The target is an integron gene cassette protein from Gammaproteobacteria, or possibly one domain of it: MTPLEKVEALYEELVVSYGDGRQREIRAASKLLLIALFELKEHDNRGWQDLVEDHVRMLRDEPERYRRLIDANRGRTKGLGLEDADLQDFVA

The starting binder is a nanobody: QVQLQESGGGLVQAGESLRLSCAASGGTDTIVTMGWFRQAPGKEREFVASISTVSDKTYAMDFVKGRFTISRDNSKNTLYLQMNSLKPEDTAVYYCAADLMFAFYPPAAFYDYWGQGTQVTVSS

Backbone model:
């Protein structure tokens, strides 16, 4: 399971955990956003605001491009510590 | 599949200028970060400058500010590095890089897509 697939699975688990609650998708996404923003600020102090702004800009102005970006990133294994990256290229 | 090809390198005298180009092809609408790196013999690849393909904001290391300018030609999916006031210390292989994640000062390990490099040699 790639890093983005793990995040998508966690999101779905959070949605389910809210049961029949109103806005359960927004509540799940808001928890992920809270942690993501905090960690970006803690670890990329110089560029985290510009990074977030670019996400918002693309999603607002080019939503289909953003969907393709998600799809392209879903196949990436970078950061999983695969033992032999020379044999597999899950991103390409 | 994203492919990158650098051009424009060569031999120049100190104080002269060069403009490097990097042509991107194959699935380029998912590229959100592009940058230039350089590697002198016996040294690690060193970040030079990067650009967001969304906002066109640019980021450059202090050692090149005022001398090097990164830019894009959106109509041709081409990245440029204008290098002015070249010094012998700028001698290196220059690499174009691209990635599908936003980041503005990332290390070389961040980028998944690389060109083959173009040699820049600056003589005294």
């Amino acid at each position: 399971m790639t890093p983005l697939e793990k995040v998508e699975a966690l999101y779905e688990e959070l949605v389910v955990s809210y049961g029949d609650g109103r806005q359960r998708e927004i509540r799940a996404a808001s928890k992920l956003l809270l942690i993501a923003l905090f960690e970006l600020k803690e670890h990329d102090n110089r560029g985290w605001q510009d990074l977030v702004e670019d996400h918002v800009r693309m999603l607002r102005d080019e939503p289909e491009r953003y969907r393709r970006l998600i799809d392209a990133n879903r196949g990436r294994t970078k950061g999983l510590g695969l033992e032999d990256a020379d044999l597999q290229d899950f991103v390409a | 599949q994203v492919q990158l090809q650098e051009s424009g390198g060569g031999l120049v005298q100190a104080g002269e200028s060069l403009r490097l180009s990097c042509a991107a092809s194959g699935g380029t609408d998912t590229i959100v970060t592009m940058g230039w790196f350089r590697q002198a013999p016996g040294k690690e690849r060193e970040f030079v400058a990067s650009i967001s393909t969304v906002s066109d904001k640019t980021y450059a290391m202090d050692f090149v500010k005022g001398r090097f300018t990164i830019s894009r030609d959106n109509s041709k999916n081409t990245l440029y590095l204008q290098m002015n006031s070249l010094k012998p210390e700028d001698t290196a292989v220059y690499y174009c890089a691209a990635d599908l994640m936003f980041a503005f000062y990332p290390p070389a390990a961040f980028y998944d897509y690389w060109g083959q490099g173009t040699q820049v040699t600056v003589s005294s």

The site is largely helical. It includes an acidic patch (Asp50, Glu53, Asp54), nonpolar side chains (Leu51, Met58, Leu69, Ala72) and basic ones (Arg65, Arg68), with Asp44, Arg76 and Lys78 in loops. All three of the nanobody's binding loops, CDR1 to CDR3, reach it.

Numbering is sequential along each chain, with no antibody scheme. Every structure and outcome here is computed, and none is measured. Each step is compared with the working design, the best so far.

## Step 1: Asp29 and Val54

Glutamine goes in place of Asp29, which pairs with target Arg68 and hydrogen-bonds through the backbone to Arg65. Phenylalanine goes in place of Val54, which rests on target Asp54, Arg57 and Met58. Is this variant worth pursuing?

No, it is predicted to bind worse. The ring reaches further, to target Glu62 and Arg65, but Gln29 holds no steady contact. The lost salt bridge may matter, though either replacement could be responsible.

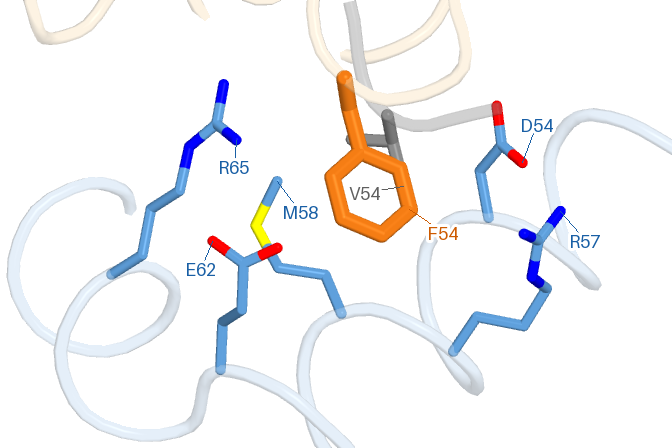
Phenylalanine in place of Val54, with the old side chain gray, the new one orange, and target residues including Asp54, Arg57 and Met58 blue. These views use one predicted model apiece and draw its polar contacts as dashes; some don't hold up in repeat predictions, and the text doesn't count them.

## Step 2: Asp99 and Phe110

Leucines go in place of Asp99, salt-bridged to target Arg76, and Phe110, which has a backbone hydrogen bond to target Lys78. What is the verdict?

Neutral, by prediction, so neither is kept. Leu99 only grazes Arg76, while Leu110 bonds to it through the backbone and lies against Lys78. New contacts may offset the lost bridge.

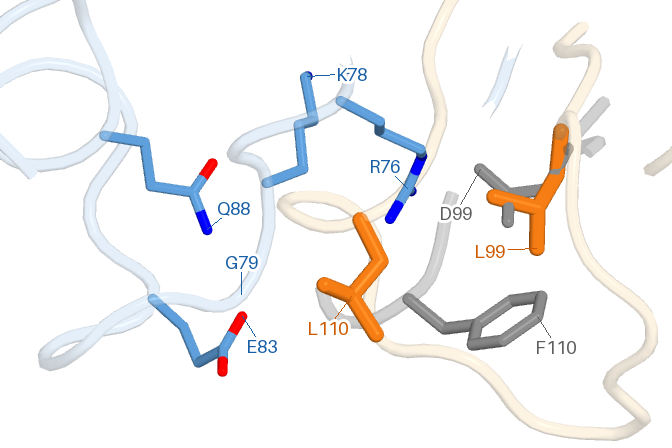
Leucines in place of Asp99 and Phe110, near target Arg76, Lys78 and Gly79.

## Step 3: Phe110

Now try isoleucine alone in place of Phe110, with its backbone bond to target Lys78. Is binding stronger or weaker?

Neither; it is predicted to be about equal. Ile110 merely brushes target Arg76, Lys78 and Phe90, suggesting that the ring contributes little.

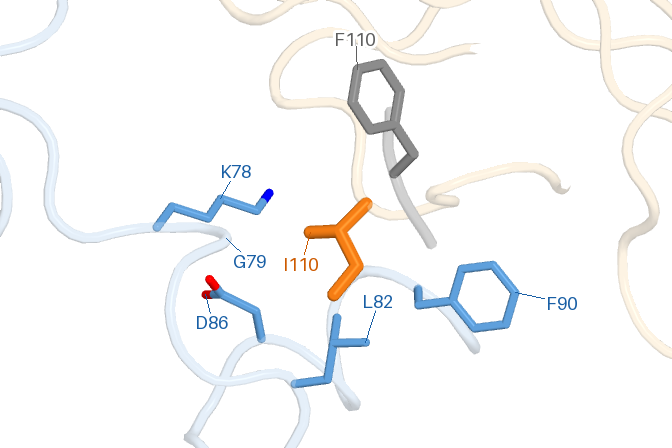
Isoleucine in place of Phe110, near target Lys78, Gly79 and Phe90.

## Step 4: Phe102

Phe102 lies against target Leu51, Asp54 and His55. Does histidine in its place undermine the working design?

Yes, predicted binding falls. His102 gains a hydrogen bond to Asp54 but loses touch with His55. A polar bond seems a poor exchange for nonpolar packing here.

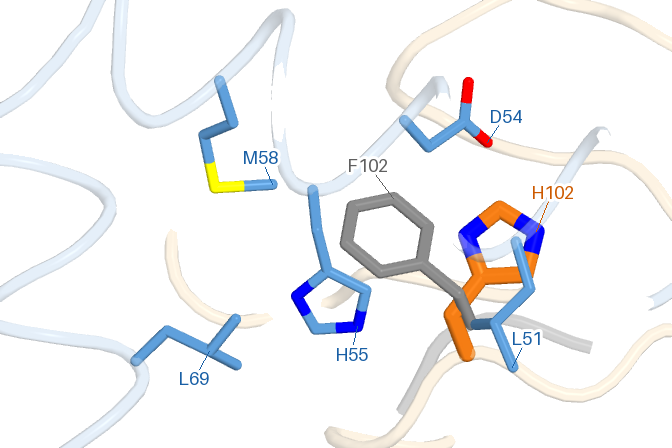
Histidine in place of Phe102, near target Leu51, Asp54 and His55.

## Step 5: Asp99

How would binding shift with threonine in place of Asp99, the partner of target Arg76?

It is not expected to shift. Thr99 hardly reaches Arg76, but binder Met101 now packs there. The bridge appears dispensable, perhaps because neighbors compensate.

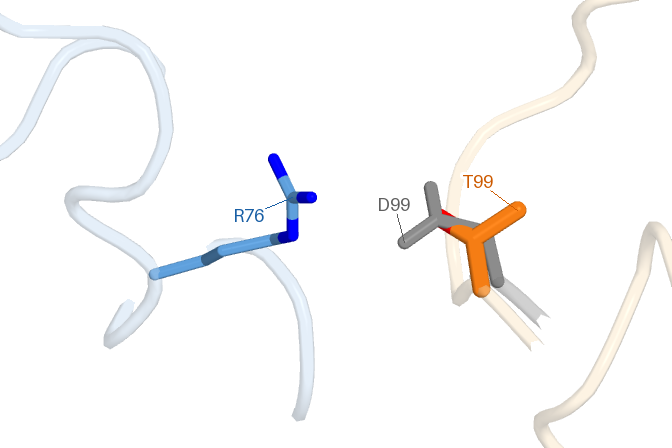
Threonine in place of Asp99, beside target Arg76.

## Step 6: Ala109

Ala109 only skims target Lys78. Does glutamate in its place make the binder stickier?

No, it is modelled as about equally sticky. Glu109 makes a backbone hydrogen bond to Lys78 but no salt bridge, so its charge probably goes unused.

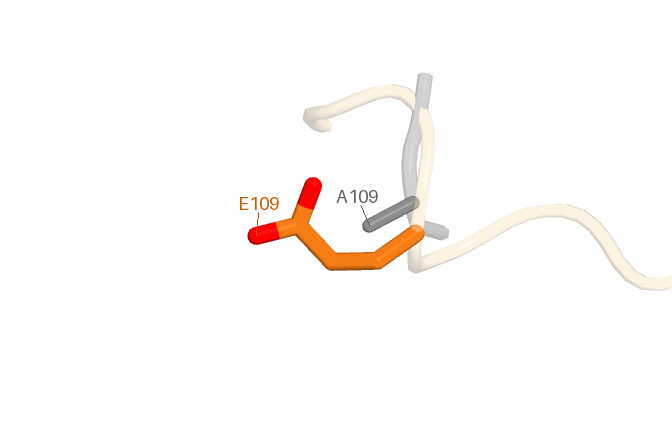
Glutamate in place of Ala109, with no target residue close enough to draw.

## Step 7: Thr53

Thr53 hydrogen-bonds to target Arg65. Is aspartate in its place worth pursuing?

No, it is predicted to bind far worse. Asp53 does form a salt bridge with Arg65, but binder Thr30 loses its packing on target Leu69 and Ala72. Perhaps the charge is costly to bury, or it unsettles the neighboring loop.

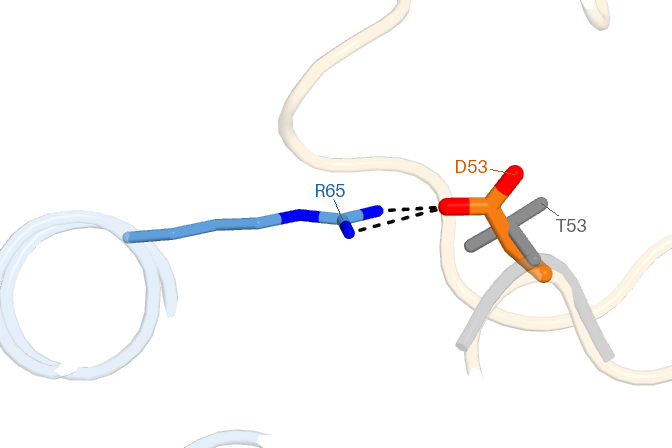
Aspartate in place of Thr53, beside target Arg65.

## Step 8: Ser52

Ser52 hydrogen-bonds to target Asp54. What is the verdict on aspartate in its place?

Strongly detrimental, by prediction. The complex has no reliable pose, so new contacts cannot be read. Repulsion from the target's acidic patch is a plausible cause.

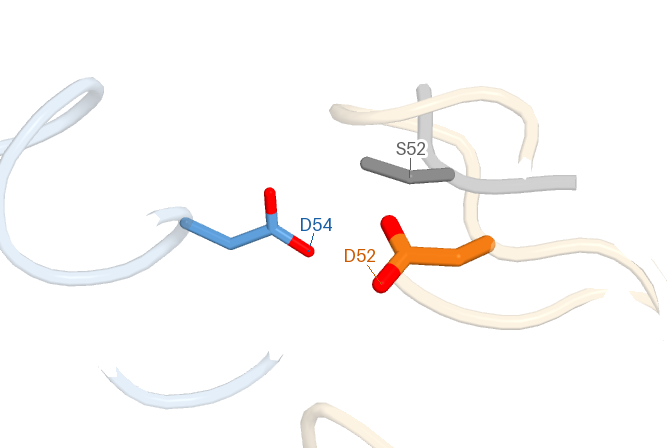
Aspartate in place of Ser52, with target Asp54.

## Step 9: Asp99 and Phe102

Take glutamine in place of Asp99, giving up the charge that meets target Arg76, and asparagine in place of Phe102, which covers target Leu51, Asp54 and His55. Stronger or weaker?

Predicted binding is weaker. Gln99 makes no lasting contact, and Asn102, like histidine, bonds to Asp54 and leaves His55. Earlier steps make position 102 the likelier cause, although this pair cannot prove it.

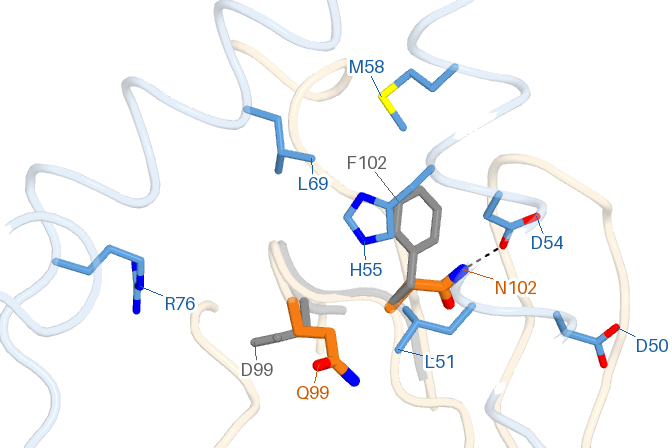
Glutamine in place of Asp99 and asparagine in place of Phe102, near target Leu51, Asp54, His55 and Arg76.

## Step 10: Lys57 and Phe104

Arginines go in place of Lys57, salt-bridged to target Asp50 and Glu53, and Phe104, which rests on target Gly47, Asp50 and Leu51. Does this undermine the working design?

No, it builds on it: predicted binding improves, and both replacements are carried forward. Binder Arg57 keeps both bridges and adds one to target Asp54, despite lying near the target's own Arg57. Arg104 bridges to target Asp44 while still packing on Gly47 and Leu51. Arginine's broad charged tip probably suits this acidic surface, but the credit cannot be divided.

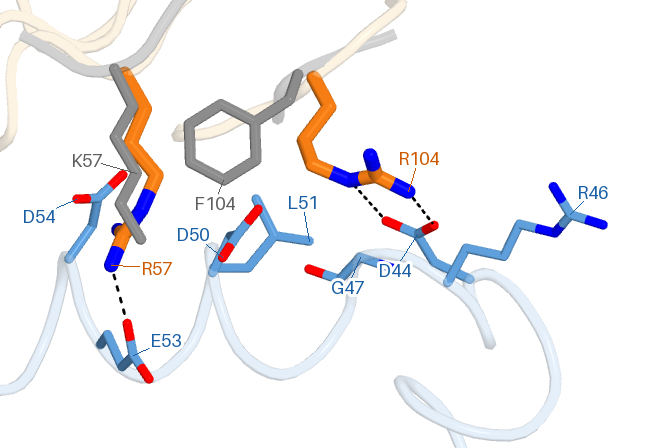
Arginines in place of Lys57 and Phe104, near target Asp44, Asp50, Glu53 and Asp54.

## Step 11: Ser52

How would binding shift with alanine in place of Ser52, removing the hydroxyl that bonds to target Asp54?

It would likely weaken, the prediction says. Ala52 scarcely meets Asp54, and binder Tyr59 loses its hydrogen bond to target Asp50. Smallness alone seems insufficient; the hydroxyl may help organize CDR2.

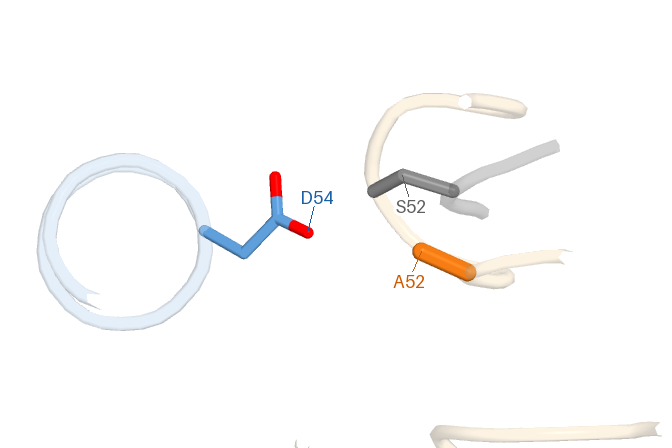
Alanine in place of Ser52, beside target Asp54.

## Step 12: Ser52 and Arg57

Histidines go in place of Ser52, bonded to target Asp54, and binder Arg57, bridged to target Asp50, Glu53 and Asp54. Is the binder stickier?

No, it is computed to be far less sticky. His52 keeps the hydrogen bond, but His57 only leans on Asp50, with every bridge gone. Lost positive charge is a likely contributor, and bulk at 52 may be another.

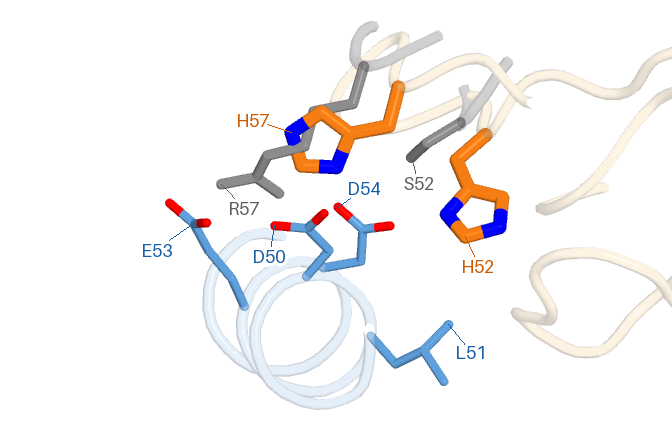
Histidines in place of Ser52 and binder Arg57, near target Asp50, Glu53 and Asp54.

## Step 13: Thr30

Thr30 sits against target Arg68, Leu69 and Ala72. Is isoleucine in its place worth pursuing?

Yes, it is predicted to bind better, and it joins the working design. Ile30 packs on Arg68 and Ala72 but no longer on Leu69, so added contacts do not explain the gain. A fully nonpolar side chain may better suit the alanine and the arginine's hydrocarbon stem.

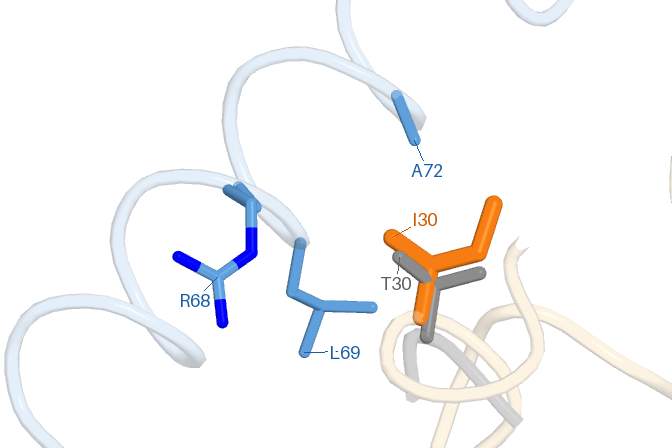
Isoleucine in place of Thr30, near target Arg68, Leu69 and Ala72.

## Step 14: Tyr111

Tyr111 makes only glancing contact with target Lys78. What is the verdict on leucine in its place?

Beneficial, by prediction, and it is kept. Leu111 itself just brushes target Arg76 and Lys78, while binder Asp112 gains packing on Lys78. The effect may be indirect; the contacts explain little.

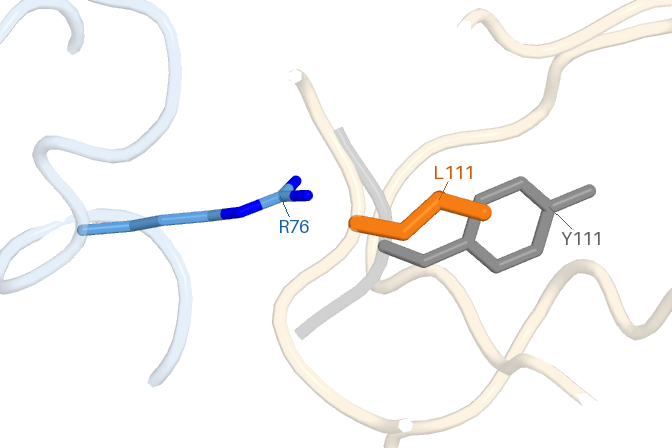
Leucine in place of Tyr111, near target Arg76.

## Step 15: Asp56

Asp56 has no steady contact with the target. With glycine in its place, is binding stronger or weaker?

Neither; the prediction is about level, and Asp56 stays. Gly56 makes no steady contact either, so this side chain probably matters little to the interface.

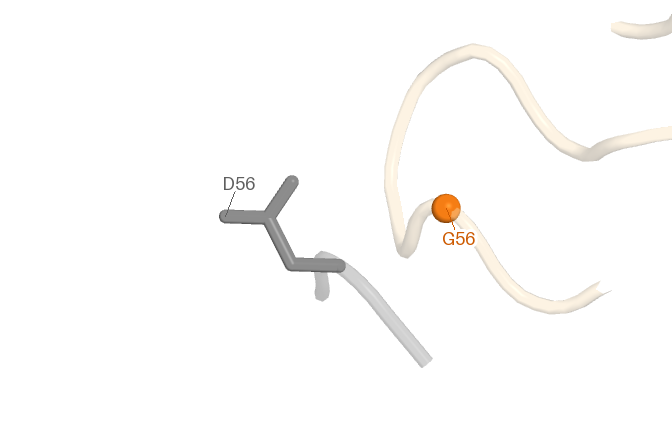
Glycine in place of Asp56, with no target residue close enough to draw.

## Step 16: Ser52 and Phe110

Leucine goes in place of Ser52, the partner of target Asp54. Arginine goes in place of Phe110, which now rests on target Gly79 and bonds through the backbone to Arg76. Does this undermine the working design?

Yes, predicted binding drops. Leu52 cannot make serine's hydrogen bond and only grazes target Leu51 and Asp54. Arg110 keeps the backbone bond but leaves Gly79. Earlier steps point toward position 52, though arginine is untested alone.

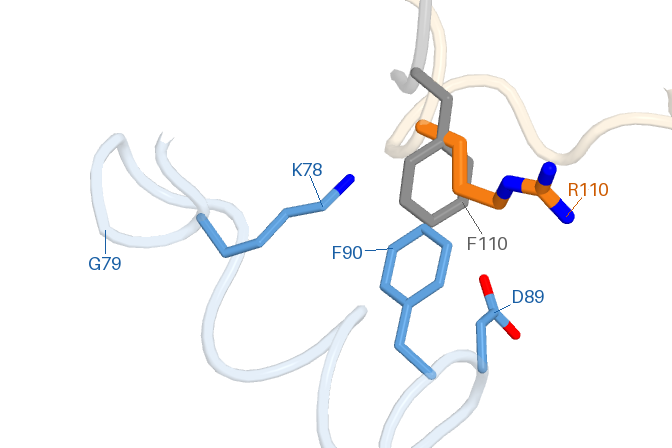
Arginine in place of Phe110, near target Lys78, Gly79 and Asp89.

## Step 17: Ile30 and Ser52

Consider arginine in place of Ile30, which packs on target Arg68 and Ala72, with glutamine in place of Ser52, bonded to target Asp54. How would binding shift?

It is expected to weaken greatly. Arg30 retains only Ala72, and Gln52 barely reaches Asp54. Like charge near Arg68 and a poor fit at 52 could both contribute.

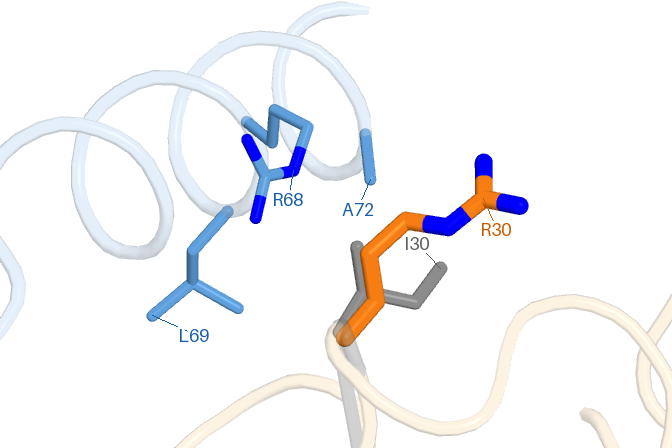
Arginine in place of Ile30, near target Arg68, Leu69 and Ala72.

## Step 18: Phe102

Phe102 now lies against target Asp54, His55 and Met58. Does tyrosine in its place make the binder stickier?

No, it is predicted to be far less sticky. Tyr102 hydrogen-bonds to the backbone of Asp54 and touches target Leu51 instead of Met58, while binder Leu100 loses its backbone bond to target Asp73's position, occupied by asparagine. As with histidine and asparagine at 102, a new hydrogen bond accompanies a worse prediction, suggesting that this spot prefers a nonpolar ring.

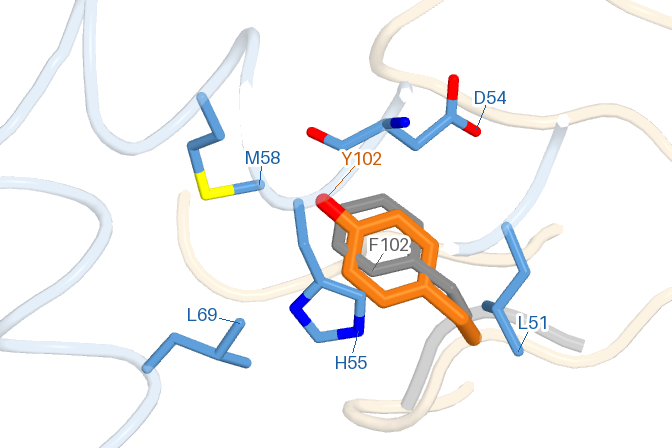
Tyrosine in place of Phe102, near target Asp54, His55 and Met58.

## What the target wants

The best design overall comes from step 14 and carries Ile30, Arg57, Arg104 and Leu111. It is predicted to bind far better than the start, with a confidently modelled interface: QVQLQESGGGLVQAGESLRLSCAASGGTDIIVTMGWFRQAPGKEREFVASISTVSDRTYAMDFVKGRFTISRDNSKNTLYLQMNSLKPEDTAVYYCAADLMFARYPPAAFLDYWGQGTQVTVSS

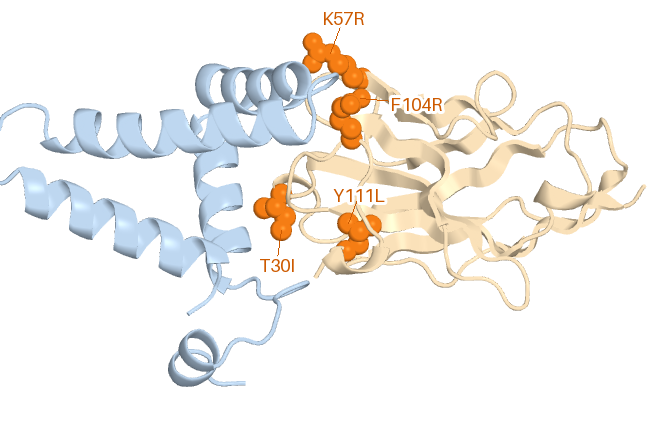
The final complex, with the target pale blue, the binder pale orange, and side chains that differ from the start as orange spheres.

The predictions favor positive charge toward the target's acidic side: arginine at binder position 57 for Asp50 and Glu53, and at 104 for Asp44, a pair tested together. They favor small hydroxyl side chains in CDR2, with Ser52 meeting target Asp54 and Thr53 meeting target Arg65. Binder Ser55 and Tyr59 add hydrogen bonds but are untested.

For packing, they favor phenylalanine at 102 against target His55 and Met58, and isoleucine at 30 against target Arg68 and Ala72. Leucine is preferred to tyrosine at 111, for less clear reasons. Binder positions 56, 99, 109 and 110 tolerate the single replacements tried.

The predictions argue against replacing Ser52, putting aspartate at 53, or adding polar groups at 102, even when the change brings a new salt bridge or hydrogen bond.